The target was a type II toxin-antitoxin system RelE/ParE family toxin from Synergistota: MVNQGHQSIPSWIVVFSDETVLQEFNSIPIDLQASLTHVIEMIQDLGLTAVGMPYVKHVEEELWELRARAKSGIARGLYVTRSGRRVFILRVIHKKTQKLRRSDIDIARERARRVPG

The starting binder was a 126-residue nanobody: DVQLVESGGGLVQAGGSLRVSCAASGRTFVLVAMGWFRQAPGKEREFVAAINRVLDRTYYADSVKGRFTISRDSAKNTVYLQMNSLKPEDTAVYYCAADEAFYSKPGVRPSDYDYWGQGTQVTVSS

A model of the two together, with the target as the first chain:
């Protein structure tokens, strides 16, 4: 059972980098929203290093991907880590295939420049 | 870095209505949780209502269910509390609270929120 709410303990915090990313999350099918939420809550409760494949995958340089599956397919959340055990979600996509597009990566890298550092 | 500013408080007669609002400014990160607490003189802050932008969930204290409605402005980091059928026992300072951490379950304790406003007074006369 995870805590209800924020605690002052050495845990990871996952945040959306901006409103556009929240809108992307809200636009994927609800079953994928729920599945991705579960993965994110595991990161916050167990720590990023304790959560590995198949839930996280390296993409390139500092960019990583969260993955969740449901009946509607696969949701992917592109992210970076920052000091203070923070994960910033930079892009949320619903894909029927395993492969990221270069444009998705480029969007996430652009958004990464606007998070602190 | 995040600033919460409440407005809309005032004096209203019992049975009346009032709408308070809270505007967030500062950092560009998404405040996934926003909510309202209230504090009457000599009492601890108590949970009133919360809205979570993850899975679009809302939560209410039992004492306000059916009378109060929390909502948000999709275009801005602004949350509203519509208070209907007000009672003298609703008299309190109403505080806005917010948090960035991605949790979908309700934050009903003050310790669940990192950011707080300065409060707005609501007074319900009998």
């Amino acid at each position: 059972m995870v805590n209800q709410g924020h605690q002052s303990i050495p845990s990871w915090i996952v945040v959306f980098s901006d409103e556009t990313v929240l809108q992307e999350f809200n636009s994927i099918p609800i079953d994928l929203q729920a599945s991705l939420t579960h993965v994110i809550e595991m990161i916050q409760d167990l720590g990023l290093t304790a959560v590995g494949m198949p839930y996280v995958k390296h993409v390139e340089e500092e960019l990583w991907e969260l993955r969740a599956r449901a009946k509607s397919g696969i949701a992917r959340g592109l992210y970076v880590t920052r000091s203070g055990r923070r994960v910033f979600i930079l892009r949320v996509i619903h894909k029927k295939t395993q492969k990221l597009r270069r444009s998705d990566i480029d969007i996430a890298r652009e958004r990464a420049r606007r998070v602190p550092g | 870095d995040v600033q919460l500013v409440e407005s809309g408080g005032g004096l209203v007669q019992a049975g009346g209505s009032l709408r308070v609002s809270c505007a967030a400014s500062g950092r560009t990160f998404v405040l996934v949780a926003m909510g309202w607490f209230r504090q009457a003189p000599g009492k601890e802050r108590e949970f009133v209502a919360a809205i979570n932008r993850v899975l679009d969930r809302t939560y209410y204290a039992d004492s306000v269910k059916g009378r109060f409605t929390i909502s948000r402005d999709s275009a801005k980091n602004t949350v509203y509390l519509q208070m209907n059928s007000l009672k003298p026992e609703d008299t309190a300072v109403y505080y806005c609270a917010a948090d960035e951490a991605f949790y979908s379950k309700p934050g009903v304790r003050p310790s669940d929120y990192d950011y707080w406003g300065q409060g707005t007074q609501v007074t319900v006369s009998s």

The site combined a target strand, I13 to F16, with a short loop and helical residues including E19, L22, F25, N26, T37, I40, E41 and Q44. It offered exposed backbone and hydrophobic side chains, flanked by polar and acidic groups. Every structure and every effect on binding described here was predicted by computation, not measured. Numbering is sequential along each chain and follows no antibody scheme.

In the starting model, the binder's CDR1 laid F29 against target F88 and P116, V30 against F16, D18 and E19, and V32 against F16. In CDR2, R53 formed a salt bridge with target E19 and leaned on L22, while V54 met F25 and L55 met Q33. In CDR3, F102 paired its backbone with that of target V14, made a backbone hydrogen bond to Q44 and sat among V14, F16, F25, T37 and I40. Binder S104 hydrogen-bonded to target E41. Each step made swaps in the best binder so far, called the reference.

Step 1 made L55V/V108Y, which was expected to help. The shorter valine at CDR2 position 55 gave up the contact with target Q33, and position 108 in CDR3 had no lasting contact as either residue. Elsewhere, binder Y103 came to rest on target E41, while V32, V54 and F102 lost their packing against target F16, F25 and V14, respectively. These contacts did not readily explain the gain. Both swaps went into the reference.

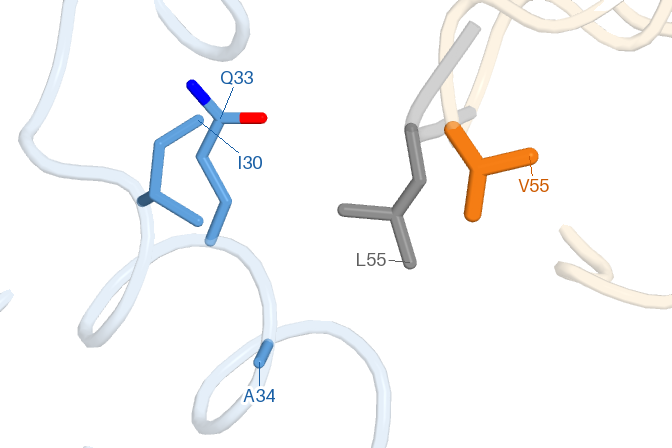
Binder swap L55V beside target I30, Q33 and A34, with the old side chain in gray, the new one in orange and target residues in blue. Throughout, dashed lines are the polar contacts of just the one model drawn; only those that persist from model to model count as bonds in the text.

Step 2, V30H/Y103S, was expected to hurt badly. In the reference, binder V30 shared a backbone hydrogen bond with target F16 and fitted against F16, D18, E19 and L22. Binder Y103 lay along target E41 and Q44 and hydrogen-bonded to D45. The variant could not be placed reliably on the target. A larger, more polar histidine may have suited the valine's niche poorly, though serine also removed the tyrosine's reach, and the effects were not separated.

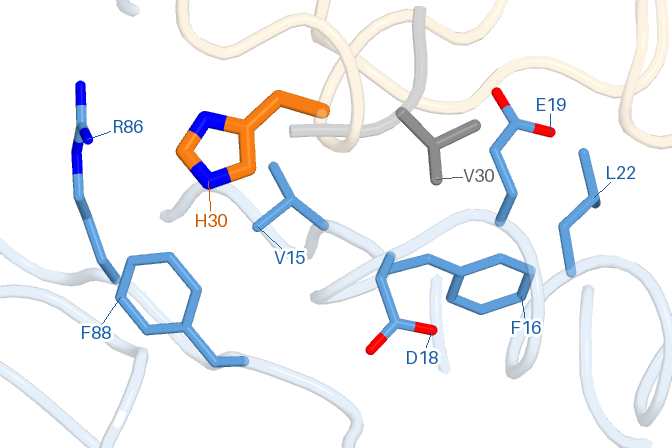
V30H, overlaid on the reference pose, among target residues including F16, D18, E19 and L22.

In step 3 came L31P/R53L, also expected to hurt a great deal. Binder L31 in CDR1 had made no consistent contact, whereas R53 had paired with target E19 and rested on L22. No dependable pose emerged. Leucine cannot form a salt bridge, which may have mattered in this reference, but proline also restricts the loop backbone, so this step alone could not assign the loss.

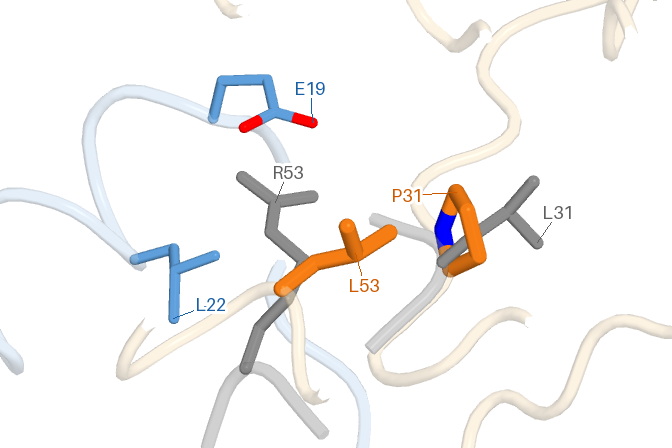
L31P/R53L, superimposed on the reference pose, with target E19 and L22.

Step 4 tried R53L/D56N, and the pair was expected to hurt severely. Binder D56 in CDR2 had no regular partner on the target, and again the binding position was left uncertain. The swap shared with step 3 was R53L, which suggested that this reference relied on the arginine opposite target E19.

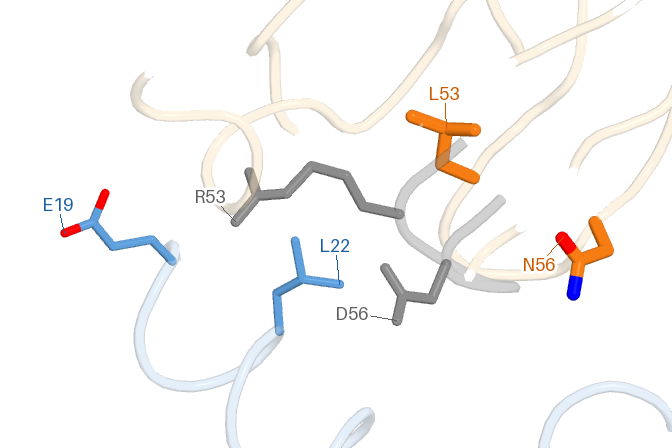
R53L/D56N shown with target E19 and L22.

For step 5, E100I/F102P in CDR3 was expected to hurt heavily. Binder E100 had rested against target V15, and F102 had filled the hydrophobic space between strand and helices. The variant found no convincing pose. Proline lacks both an aromatic ring and a backbone NH, so it plausibly disrupted the packing and the pairing with target V14, although E100I may have contributed.

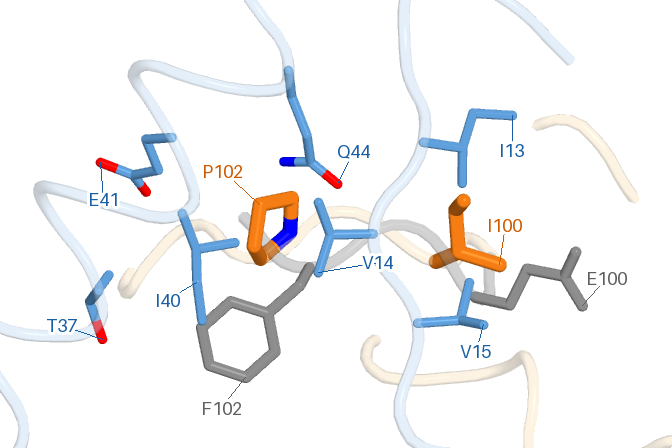
E100I/F102P, laid onto the reference pose, with target residues including V14, V15, T37 and I40.

Step 6 combined L31P/D56N and was expected to help. Neither old residue had engaged the target steadily, but P31 now grazed target E19 and L22, and N56 brushed N26. Binder V32, V54 and F102 regained their packing on target F16, F25 and V14, while F29 left S17, F88 and P116. Proline may have steadied CDR1, and asparagine removed a negative charge near an acidic surface. Both swaps were kept, and their success together pointed further to R53L as the trouble in steps 3 and 4.

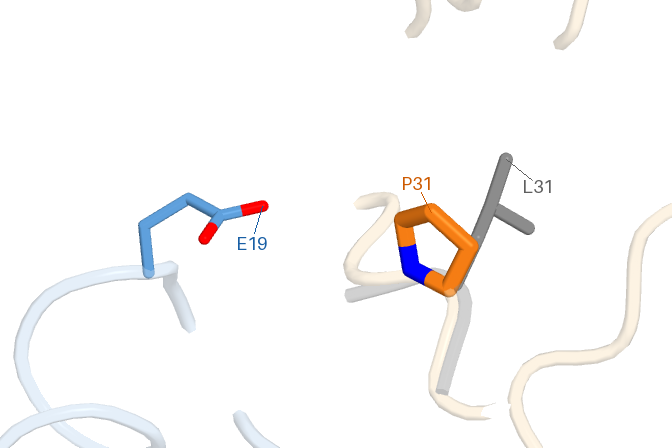
L31P beside target E19.

Step 7 introduced N56H/F102N, which was expected to hurt greatly. Binder N56 had only skimmed target N26, whereas F102 had been surrounded by V14, F16, F25, T37, I40 and I89. No trustworthy complex was predicted. The likelier cause was the small, polar asparagine, a poor replacement for a ring in such a hydrophobic space.

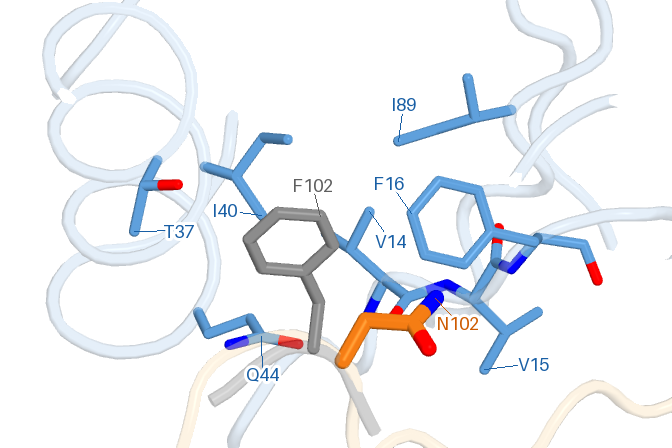
F102N, overlaid on the reference pose, among target residues including V14, F16, T37, I40 and I89.

In step 8, the CDR3 pair D99R/K105R was expected to help. Position 99 made no persistent contact before or after, while R105 just reached target E41, which the lysine had not steadily done. Binder R53 added a backbone hydrogen bond to target N26, F102 gained packing on E41, and Y103 came away from Q44. A more positive loop may have suited the acidic site, or the loop may have settled differently. This variant became the reference.

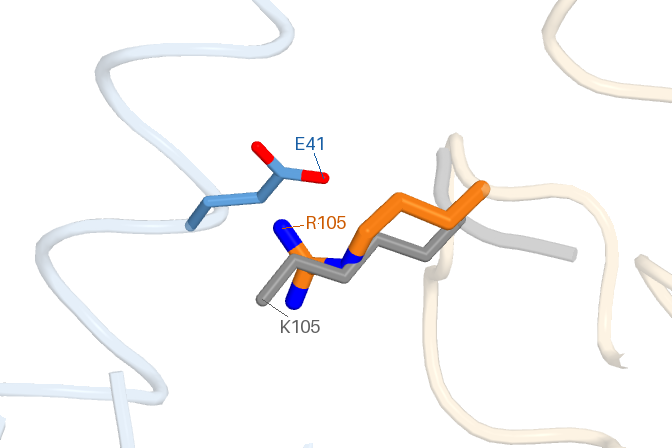
K105R next to target E41.

Step 9, N56Q/F102Q, was expected to hurt badly. Binder Q56 sat more fully against target N26, and Y103 returned to Q44. Q102 retained target F16, I40 and the hydrogen bond to Q44, but lost the backbone pairing with V14 and the packing against V14, F25, T37 and E41. A flexible amide apparently could not fill the ring's place or hold the loop against the strand.

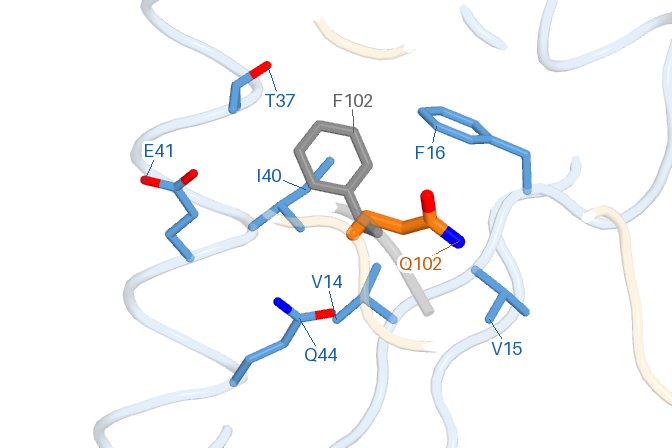
F102Q with target residues including V14, F16, T37, I40 and Q44.

With E100T/F102Y, step 10 was expected to hurt, though less drastically. Binder T100 only brushed target V14 and V15, where glutamate had packed against V15. Y102 preserved the backbone hydrogen bonds and most of the ring's contacts, losing target E41 and adding a hydrogen bond to T37. That bond may not have repaid the cost of burying a hydroxyl, or the looser contact at position 100 may have been responsible.

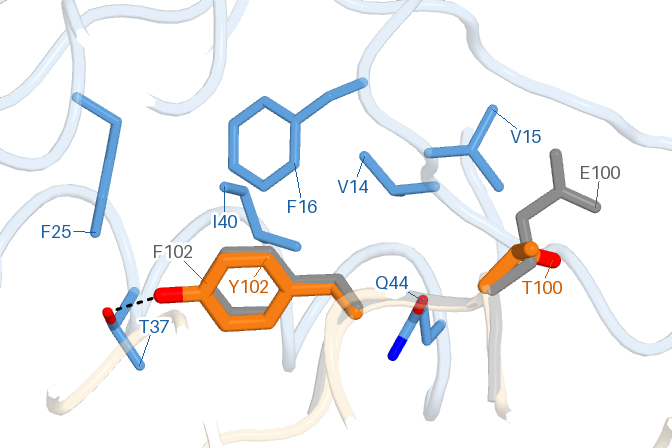
E100T/F102Y with target residues including V14, V15, F16, F25 and T37.

Step 11 made P31F/S104D, a pair expected to hurt severely. Binder F31 lost the proline's light touch on target E19 and L22. D104 kept the backbone hydrogen bond to target E41, but replaced serine's side-chain bond with a carboxylate close to that glutamate. Binder R53 lost its bond to target N26 and F102 its contact with E41, although E100 gained a salt bridge with target R86. Charge repulsion was a plausible cause, possibly compounded by losing the proline.

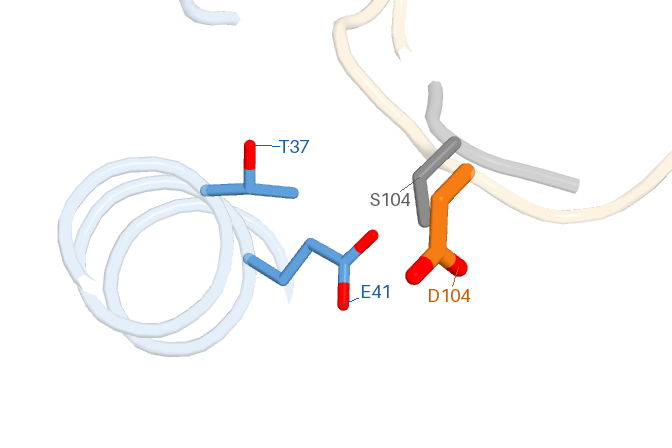
S104D near target T37 and E41.

Step 12 paired R53L/Y103S and was expected to make little difference. Binder L53 lost the salt bridge to target E19 but kept the L22 packing and the backbone hydrogen bond to N26. Position 103 only grazed target E41 as either residue. Both swaps had appeared in much poorer variants, so their cost seemed to depend on context. Y103 had by now shed most of its contacts, and the swaps kept since may have made the salt bridge dispensable. The reference stayed as it was.

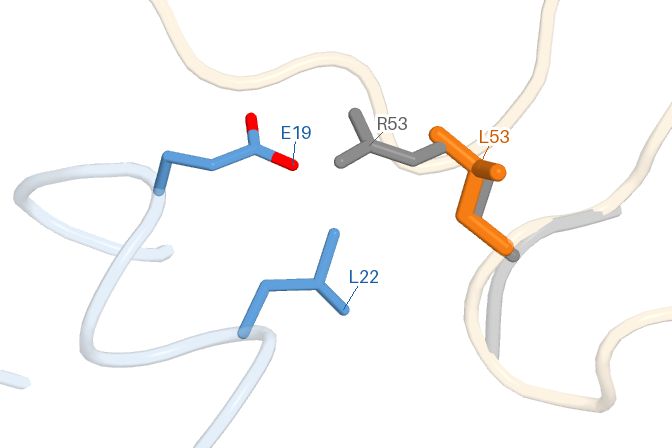
R53L beside target E19 and L22.

In step 13, A101Y/F102N was expected to hurt a great deal. Binder A101 had rested on target I13, right beside the pairing of F102 with target V14, and the variant had no reliable placement. Losing the ring again seemed a sufficient explanation, though a bulky tyrosine could also have crowded the strand.

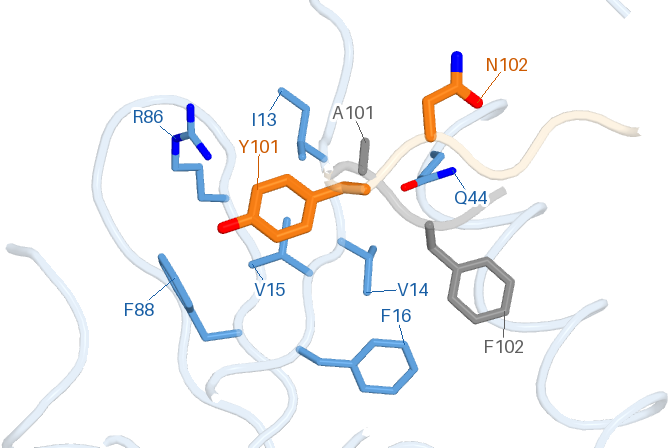
A101Y/F102N, superimposed on the reference pose, with target residues including I13, V14, F16 and Q44.

Step 14 brought E100D/A101D, expected to hurt heavily. The old binder residues had lain against target V15 and I13, and without them no credible pose was found, even with F102 intact. Short, charged aspartates probably made poor partners for these hydrophobic side chains, and they increased the negative charge facing an acidic site.

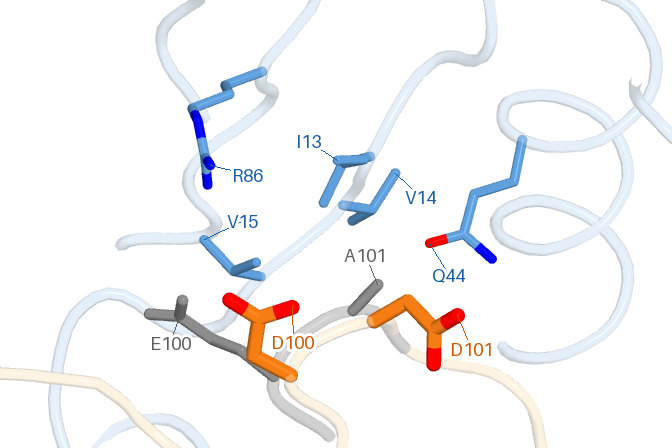
E100D/A101D, laid onto the reference pose, with target I13, V14, V15, Q44 and R86.

The swaps of step 15, V30W/A101F, were expected to hurt greatly. Binder W30 kept only target D18, giving up F16, E19 and L22. F101 still met target I13, but the nanobody shifted on the target. The large rings probably did not fit where valine and alanine had allowed a close approach.

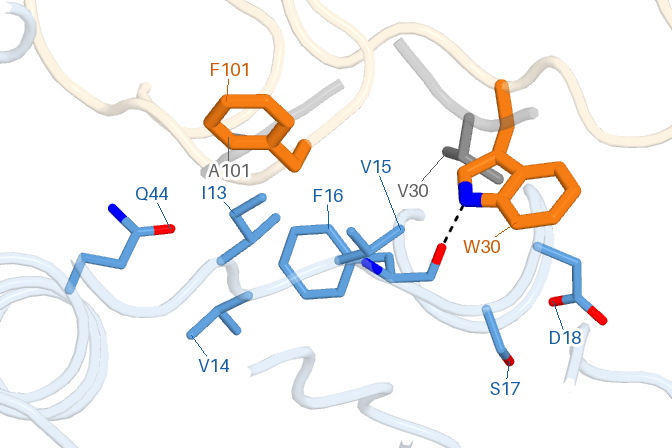
V30W/A101F with target residues including I13, F16 and D18.

Step 16 tried V54M/A101T, which was expected to hurt badly. Binder M54 extended beyond target F25 to F16 and T37, T101 stayed on I13, and F102 lost its contact with E41. The contacts did not clearly account for so large a loss. Methionine may have intruded on the space around F102, or the branched threonine may have strained the loop.

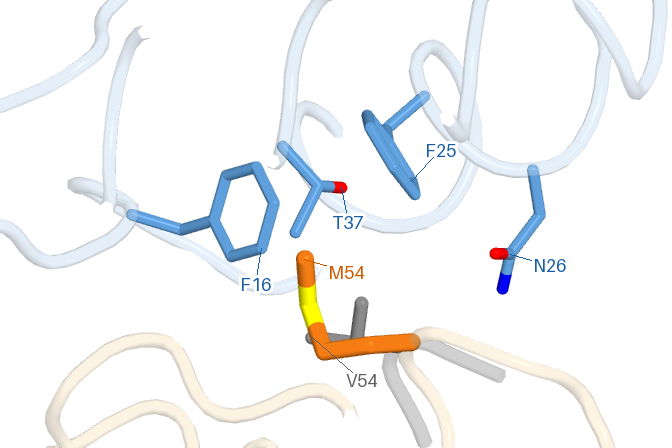
V54M among target F16, F25, N26 and T37.

The best design was the reference from step 8, carrying L31P/L55V/D56N/D99R/K105R/V108Y. Together these swaps were expected to help greatly relative to the start, and the interface was predicted with confidence. Its sequence was: DVQLVESGGGLVQAGGSLRVSCAASGRTFVPVAMGWFRQAPGKEREFVAAINRVVNRTYYADSVKGRFTISRDSAKNTVYLQMNSLKPEDTAVYYCAAREAFYSRPGYRPSDYDYWGQGTQVTVSS

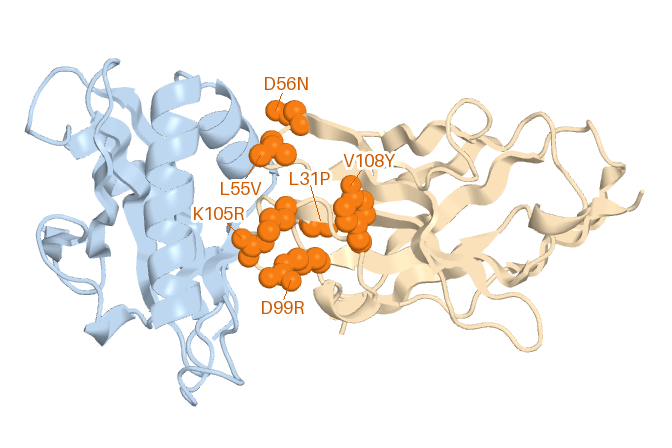
The final complex, with the target in pale blue, the binder in pale orange and side chains that differ from the start as orange spheres.

The predictions favored an interface centered on binder F102, its backbone paired with target V14 and its ring among V14, F16, F25, T37 and I40. Beside it, they favored E100 against target V15, a small A101 against I13, and a neutral hydrogen-bonding S104 at E41. Compact hydrophobic valines at binder positions 30, 32 and 54 covered target F16, L22 and F25. Binder R53 and framework R72 formed salt bridges with target E19, although leucine was tolerated at 53 in the final background, alongside Y103S.

The predicted gains all came from paired swaps at or beyond the edge of the interface, including a proline at 31 and a shift toward positive charge. The predictions argued against replacing F102, even with tyrosine, against enlarging positions 30, 54 or 101, and against new acids facing target I13 or E41, with the caution that each of these was tested only alongside another swap.